# Mutating a minibinder against an FHA domain-containing protein

The target was an FHA domain-containing protein from an Acidobacteriota bacterium.

Target sequence: MTTYLFEPFTVDVSAAELRKGDQKIALRPKCFDLLVYLIEHRGKVVSKEQLLEEIWRDVIVDEATVSRTIAALRAALEDDPAAPRYVGTVARRGYKFIGDVGDAAEPAPPEGYALIHGTKEYPLRRGSQVIGRGRDADIPLYTPATSRQHARIDLRGDEIVLTDLDSRHGTFVNGQRISGSVQITAGDQIEIGGERLILWSPSSETSPEPPSIHLPR

Starting 66-residue binder: SKRKEERAHAKYERKYKKISQKYARKNKAVVGKSKSAPRRYRRQYVKEVRQLIRDQLRELRKIRAQ

A model of the two together, with the target as the first chain:
Amino acid sequence: MTTYLFEPFTVDVSAAELRKGDQKIALRPKCFDLLVYLIEHRGKVVSKEQLLEEIWRDVIVDEATVSRTIAALRAALEDDPAAPRYVGTVARRGYKFIGDVGDAAEPAPPEGYALIHGTKEYPLRRGSQVIGRGRDADIPLYTPATSRQHARIDLRGDEIVLTDLDSRHGTFVNGQRISGSVQITAGDQIEIGGERLILWSPSSETSPEPPSIHLPR
Amino acid sequence: SKRKEERAHAKYERKYKKISQKYARKNKAVVGKSKSAPRRYRRQYVKEVRQLIRDQLRELRKIRAQ
């Protein structure tokens, strides 16, 4: 799923949703497509002709339609055209997305504990989750070297316990084969069936100095 | 020869363990930094962790080829 983040807004491309925090913001379909197009071309000037060709390709409309849709987008983003934060106008050339967008095409990182595997992230739930090749595994690893029910991960409060379920090829933590159960902590690497997973940590929300001091640079 | 194969396997396992310990320390450092970062910058640390896995696999591939 592709999700764009530019505080306080979140854009979920596959759901066609714009949110401010938890609140959905309604956009007409062409207005949403315009937003996504501008974000995907961020840092570049996009002409009205280009927007007509890409957003309105099967409909005969004029440049006033583009201008009205930009105005609607600015209203939805609470963007002031005289002092824009997200959508800039470049005189006689077009429009430019100037918001500070997080990494494109990736979901927001999990807030709690999670396993990071390749491009996927598996949030840990309280209780037990099975890691394995089987269809009913909670965390699937589809390699032949992975047993159908290979390992179990248990989350109880802040304690995380990894248990090998008598797997054929074993379960490894930071390069060492485990025997039965071990406690693991954030940053530990789990190896199962040749696949590597990293235990991701919850965010600390008590930082006394925000790193925003480094952003103007 | 079985004896030659046993020595090669033991040598590989020692190098494998050293590389695994190196990346365990790197993973801990990156995940540790991500804990105190503002939420919008935690994605950068996820990318760093993914890059560490790719780097580790490249090193492991080299010792397997020896």

All structures and binding outcomes described here were predicted computationally, and none was measured.

## 1. Ser20Glu/Ile53Val

Binder Ser20, in helix 1, grazed target Asn174 and Gly175, while Ile53, in helix 2, packed against target Ile198. After Ser20Glu/Ile53Val, the binder was predicted to bind far more loosely than the starting design, which remained the incumbent (the best design so far). No reliable pose emerged. The shorter valine may have lost nonpolar contact, but its effect could not be separated from that of the added charge.

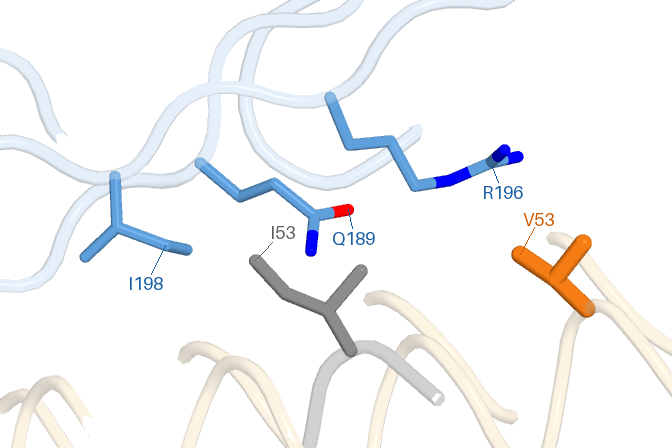
Ile53Val near target Gln189, Arg196 and Ile198, overlaid on the earlier pose, with the old side chain gray, the new one orange and target residues blue. Each close-up shows one of several predicted models, with close polar atoms joined by dashes; only those that persist from model to model count as bonds in the text.

## 2. Pro38Phe

Binder Pro38, in the loop between the helices, had no steady contact with the target. Against the incumbent, Pro38Phe was far weaker in predicted binding and was discarded. The variant could not be placed with confidence. Lost contacts did not explain this, but proline restricts the backbone and may have held the turn that aligned the helices.

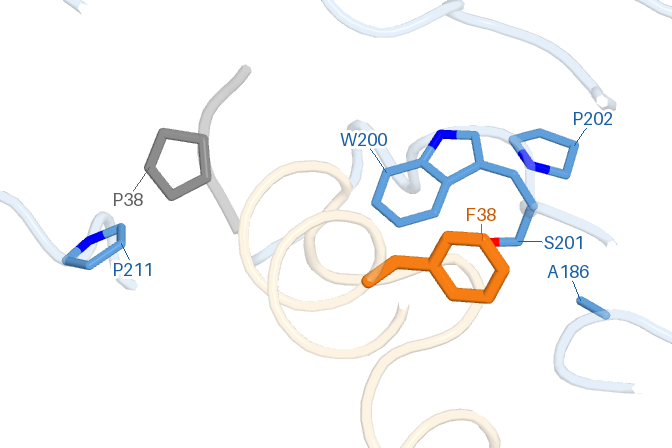
Pro38Phe near target Trp200, Ser201 and Pro202, overlaid on the earlier pose.

## 3. Arg50Asn

Binder Arg50, in helix 2, formed salt bridges with target Glu106 and Glu121, packed against Ile116 and Thr119, and hydrogen-bonded to the backbone of Gly118 and Thr119. The effect of Arg50Asn was to boost predicted binding, and this variant became the incumbent.

Asn50 retained only the Gly118 hydrogen bond and packed against that glycine. Elsewhere, binder Val31 gained packing and Ser34 a hydrogen bond with target Trp200, and binder Arg42 took over the Glu121 salt bridge. Binder Lys28 lost packing on target Ala186, and Arg42 lost its contacts with Ser201 and Ser203. The shorter side chain may have let the binder settle more closely around Trp200.

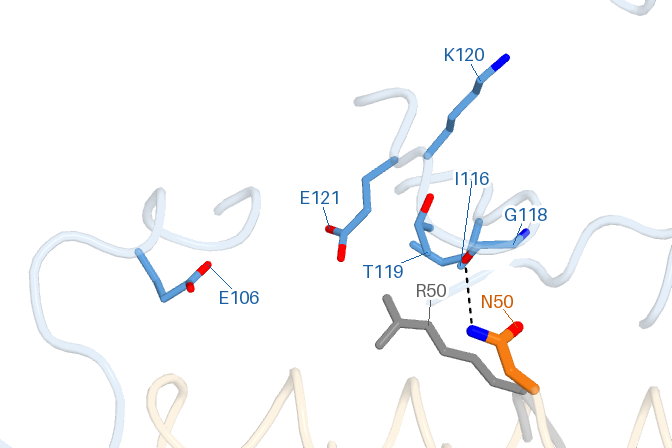
Arg50Asn with target Glu106, Ile116, Gly118, Thr119 and Glu121.

## 4. Pro38Lys/Val46Ala

Binder Pro38 still lacked a steady partner, whereas Val46, in helix 2, rested on target Ile116 and Trp200. The binder with Pro38Lys/Val46Ala was predicted to underperform the incumbent by a wide margin and was dropped. Its pose was unresolved. A loosened turn, a gap beside the tryptophan, or both could have been responsible.

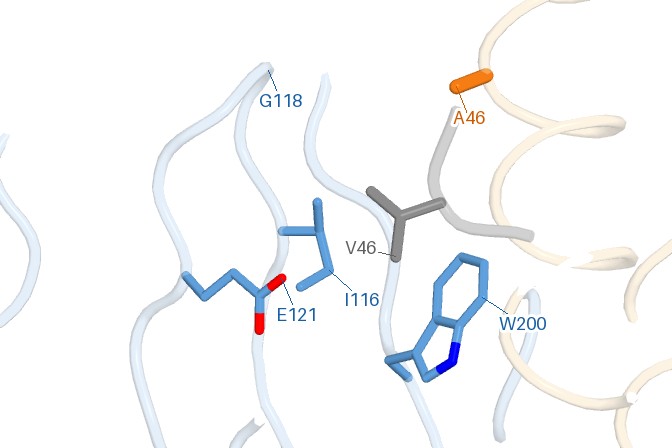
Val46Ala near target Ile116 and Trp200, overlaid on the earlier pose.

## 5. Lys28Tyr

Binder Lys28, in helix 1, formed a salt bridge with target Asp188, hydrogen-bonded to Thr185 and the Ala186 backbone, and lay against Gly187. With Lys28Tyr, predicted affinity fell steeply, so lysine was kept. No dependable pose was found. A neutral, rigid ring probably could not replace a flexible amine that served several polar partners at once.

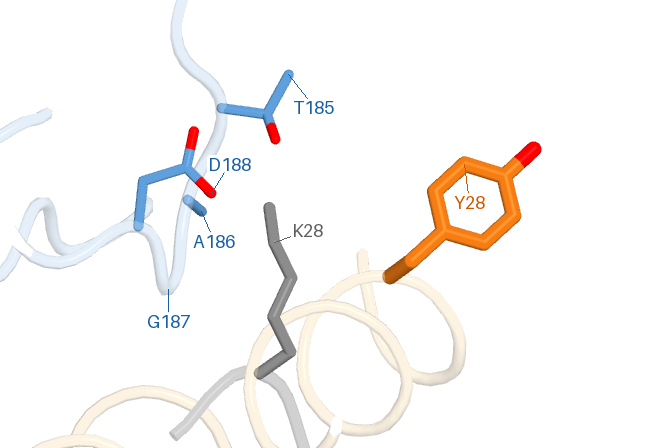
Lys28Tyr near target Thr185, Ala186, Gly187 and Asp188, overlaid on the earlier pose.

## 6. Leu60Gln

Binder Leu60, late in helix 2, only brushed target Arg196. According to the model, Leu60Gln greatly diminished binding, and it was rejected. The variant had no well-defined placement. So marginal a contact did not account for the loss, although leucine might have stabilized the binder's own fold.

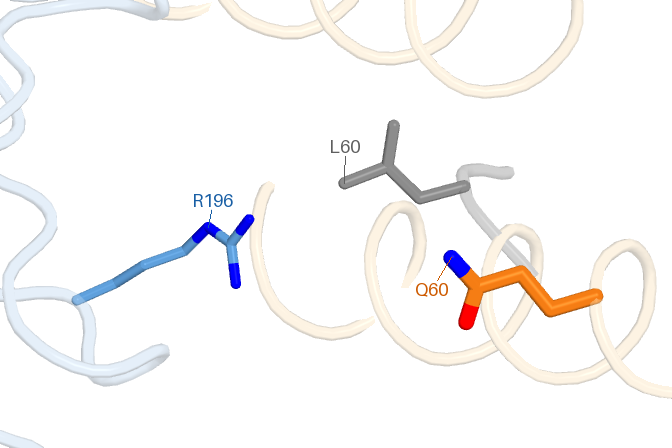
Leu60Gln near target Arg196, overlaid on the earlier pose.

## 7. Arg42Tyr

Binder Arg42, early in helix 2, packed against target Pro109 and Trp200 and paired with Glu121. After Arg42Tyr, the binder was expected to bind much more loosely, and the incumbent stood. No trustworthy pose was obtained. Tyrosine could not form the salt bridge, and its large ring may have fitted poorly here.

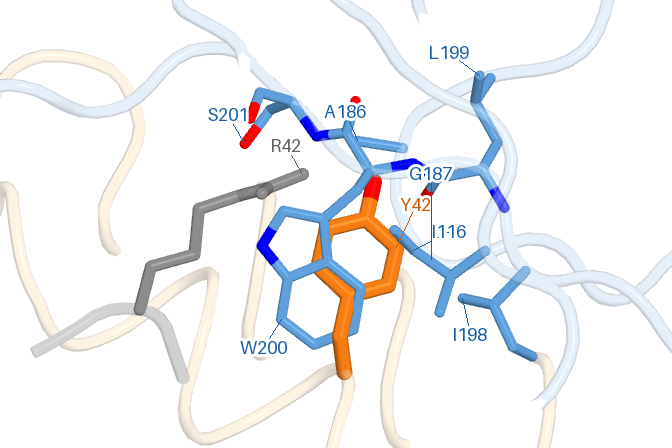
Arg42Tyr near target Ile116, Trp200 and Ser201, overlaid on the earlier pose.

## 8. Ser36Asn/Arg42His

Binder Ser36, at the end of helix 1, made glancing contact with target Ser204, and Arg42 met target Pro109, Glu121 and Trp200. Relative to the incumbent, Ser36Asn/Arg42His was stronger in predicted binding, and both mutations were carried forward.

Asn36 hydrogen-bonded to Ser204. His42 packed against Pro109, Pro110, Glu121 and Trp200 and hydrogen-bonded to Glu121. A salt bridge therefore appeared dispensable at position 42, where a compact polar ring may have fitted better than tyrosine. The gain could not be assigned to either mutation alone.

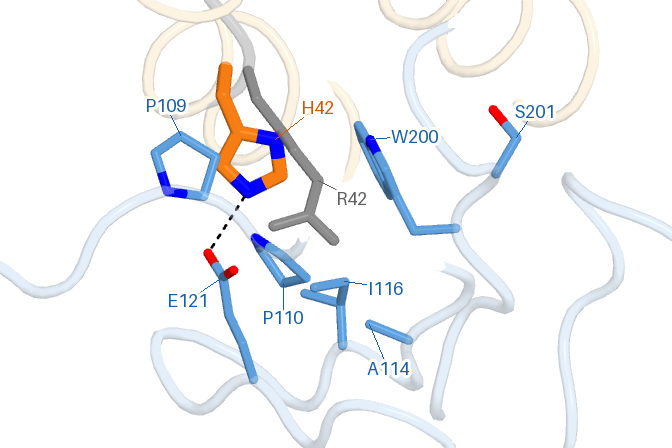
Arg42His with target Pro109, Pro110, Glu121 and Trp200.

## 9. Ala37Lys/His42Arg

Binder Ala37, in the loop, skimmed target Ser203 and Glu205, while His42 sat among target Pro109, Pro110, Glu121 and Trp200. Ala37Lys/His42Arg acted to reduce predicted binding and was not retained.

Arg42 restored the Glu121 salt bridge, kept Trp200 and hydrogen-bonded to Ser203 and the Ser201 backbone, but left both prolines. Lys37 made a backbone hydrogen bond with target Ser204 as binder Lys35 lost its own bonds there. Either the lost packing or the rearranged loop could have outweighed the new polar contacts.

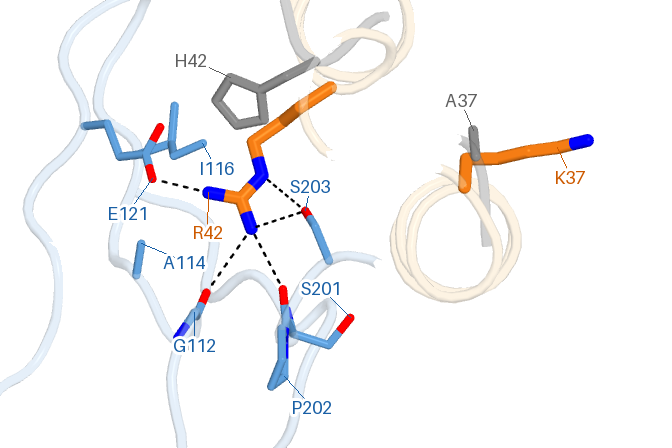
Ala37Lys/His42Arg with target Glu121, Ser201, Pro202 and Ser203.

## 10. Lys35Arg/Arg43Gly

Binder Lys35, in helix 1, hydrogen-bonded through its backbone to target Ser204, and Arg43, in helix 2, formed a salt bridge with target Glu121. The binder with Lys35Arg/Arg43Gly roughly matched the incumbent in predicted binding and did not replace it.

Arg35 kept the same bonds, as expected for main-chain contacts. Gly43 lost the salt bridge and merely approached target Glu106. That charge pair probably contributed little, unless the two mutations offset each other.

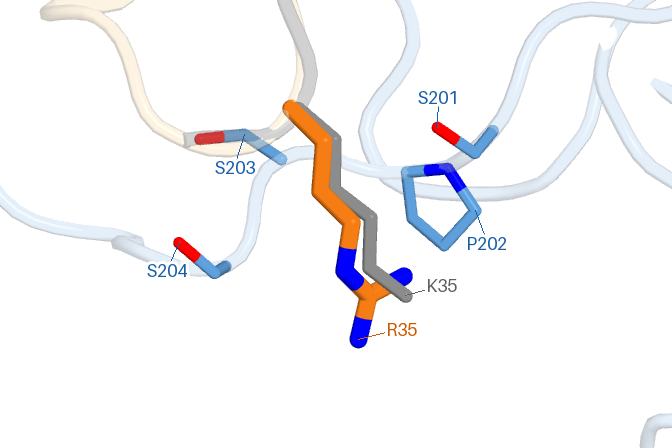
Lys35Arg with target Ser201 to Ser204, with the old binder overlaid on the new pose.

## 11. Tyr45His

Binder Tyr45, in helix 2, lay against target Trp200. With Tyr45His, predicted affinity was essentially preserved, and the incumbent was kept. His45 packed against the same tryptophan, suggesting that a smaller ring sufficed and the tyrosine hydroxyl was not needed.

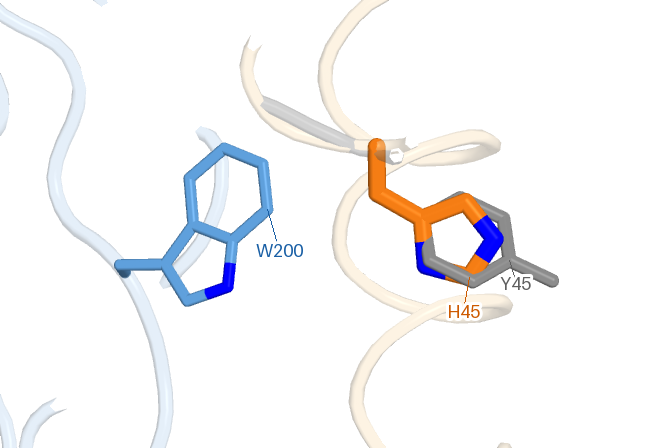
Tyr45His with target Trp200, with the old binder overlaid on the new pose.

## 12. Ile53Arg

Binder Ile53 packed against target Arg196 and Ile198. The model indicated that Ile53Arg sharply diminished binding, and it was set aside.

The pose shifted, and Arg53 formed a salt bridge with target Glu54, keeping Arg196 but leaving Ile198. A positive charge probably suited neither the nonpolar isoleucine nor the neighboring arginine, and the new ion pair did not appear to compensate.

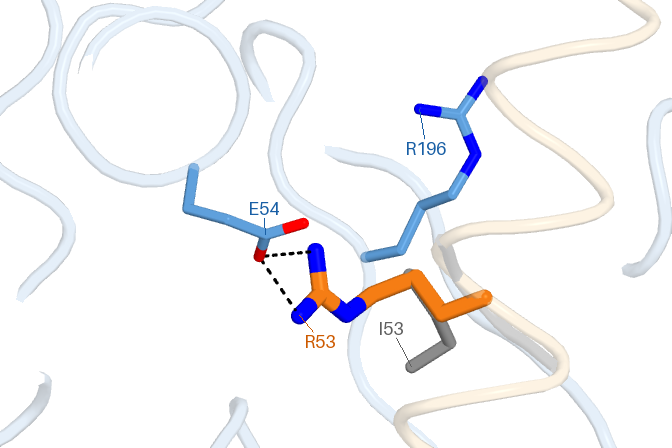
Ile53Arg with target Glu54 and Arg196, with the old binder overlaid on the new pose.

## 13. Asn27Ser/Val31Ile

In helix 1, binder Asn27 lightly touched target Gly187, Gln189 and Ile198, and Val31 packed against target Ala186, Gly187 and Trp200. After Asn27Ser/Val31Ile, the binder was predicted to bind far more loosely, and neither mutation was kept.

The binder moved, leaving Ser27 grazing Gly187 and Ile31 packing on Trp200 alone. Binder Tyr16, Lys17 and Ser20 gained contacts with target Arg196, Gln176 and Asn174, respectively. However, the Ser34 hydrogen bond to target Trp200 and the Ile53 packing on target Arg196 disappeared. The bulkier isoleucine may have displaced helix 1, although Ser27 could also have contributed.

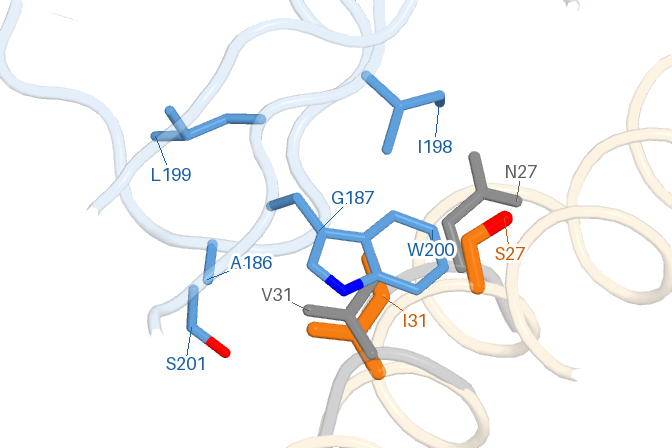
Asn27Ser/Val31Ile with target Ala186, Gly187, Ile198 and Trp200, with the old binder overlaid on the new pose.

## 14. Val46Met

In the incumbent, binder Val46 packed only against target Trp200. By comparison, Val46Met was weaker in predicted binding, so valine stayed.

Met46 additionally reached target Ile116, Thr119 and Glu121. Binder His42 gained a hydrogen bond to Trp200 but lost its packing on Glu121. Despite its wider reach, the flexible methionine may have crowded the histidine's site.

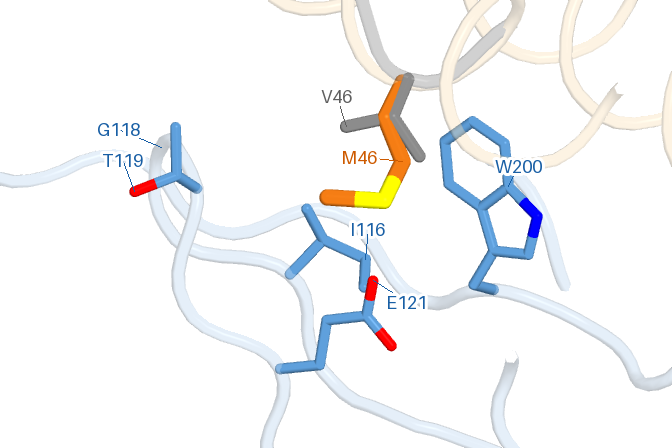
Val46Met with target Ile116, Thr119, Glu121 and Trp200, with the old binder overlaid on the new pose.

## 15. Ala24Pro/Val31Thr

Binder Ala24, in helix 1, rested on target Asn174, and Val31 on target Ala186, Gly187 and Trp200. The effect of Ala24Pro/Val31Thr was to reduce predicted binding drastically, leaving the incumbent in place. The pose was uncertain. Proline may have kinked the helix, and threonine may have introduced a hydroxyl into a nonpolar contact, but neither was tested alone.

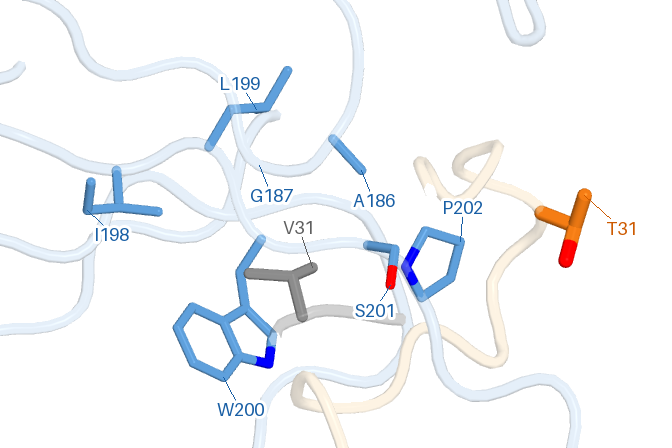
Val31Thr near target Ala186, Gly187 and Trp200, overlaid on the earlier pose.

## 16. Ala24Val/Val31Ile

This variant enlarged binder Ala24, which touched target Asn174, and Val31, which touched target Ala186, Gly187 and Trp200. The binder with Ala24Val/Val31Ile was predicted to underperform the incumbent and was not adopted.

Val24 still met Asn174, while Ile31 again kept only Trp200. The repeated loss of Ala186 and Gly187 suggested that isoleucine was too large here, though it was never tested by itself.

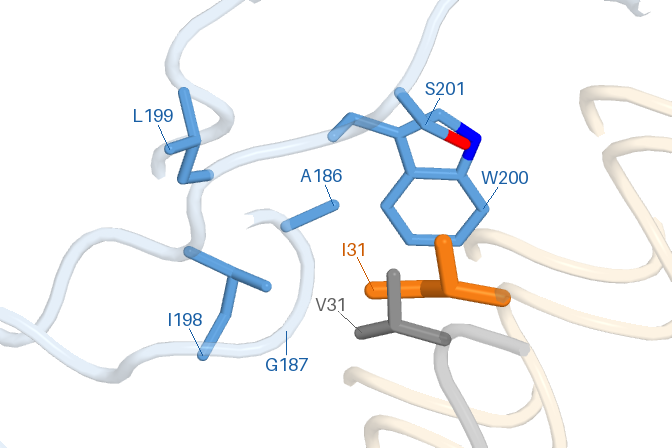
Val31Ile with target Ala186, Gly187 and Trp200.

## Final design and target preferences

The best design was variant 8, carrying Ser36Asn/Arg42His/Arg50Asn. It was predicted to bind better than the starting design, through a confidently modelled interface.

Final sequence: SKRKEERAHAKYERKYKKISQKYARKNKAVVGKSKNAPRRYHRQYVKEVNQLIRDQLRELRKIRAQ

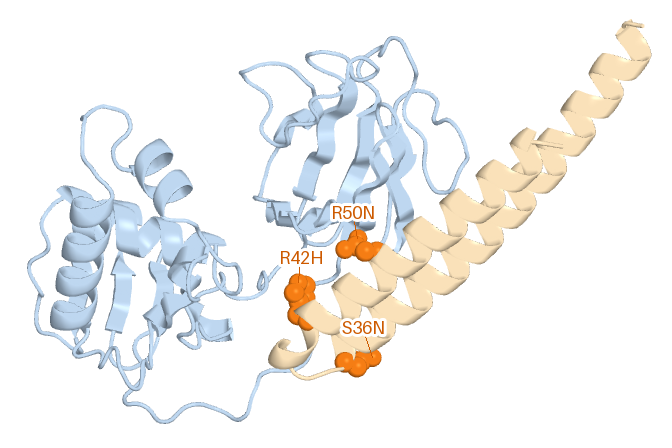
The final complex, with the target pale blue, the binder pale orange and the side chains that differ from the start as orange spheres.

The predictions favored an interface centered on target Trp200, surrounded by binder Val31, Ser34, His42, Tyr45, Val46 and Val49. Compact nonpolar valines were preferred at positions 31 and 46, while position 45 accepted either ring tested. Nearby, binder Val49 and Ile53 covered target Ile198, and the results favored keeping position 53 nonpolar.

Among polar contacts, the predictions favored binder Lys28 against target Thr185 to Asp188 and a short amide at position 50 against the target Gly118 backbone. They also favored, as a pair, His42 beside target Glu121 and Asn36 beside target Ser204. Binder positions 35 and 43 appeared more tolerant.

The predictions argued against tyrosine at binder positions 28 and 42, arginine at 53, and extra bulk at 31 and 46. They also favored retaining Pro38 and Leu60 despite their minimal target contact. Additional contacts or salt bridges did not by themselves signal better predicted binding.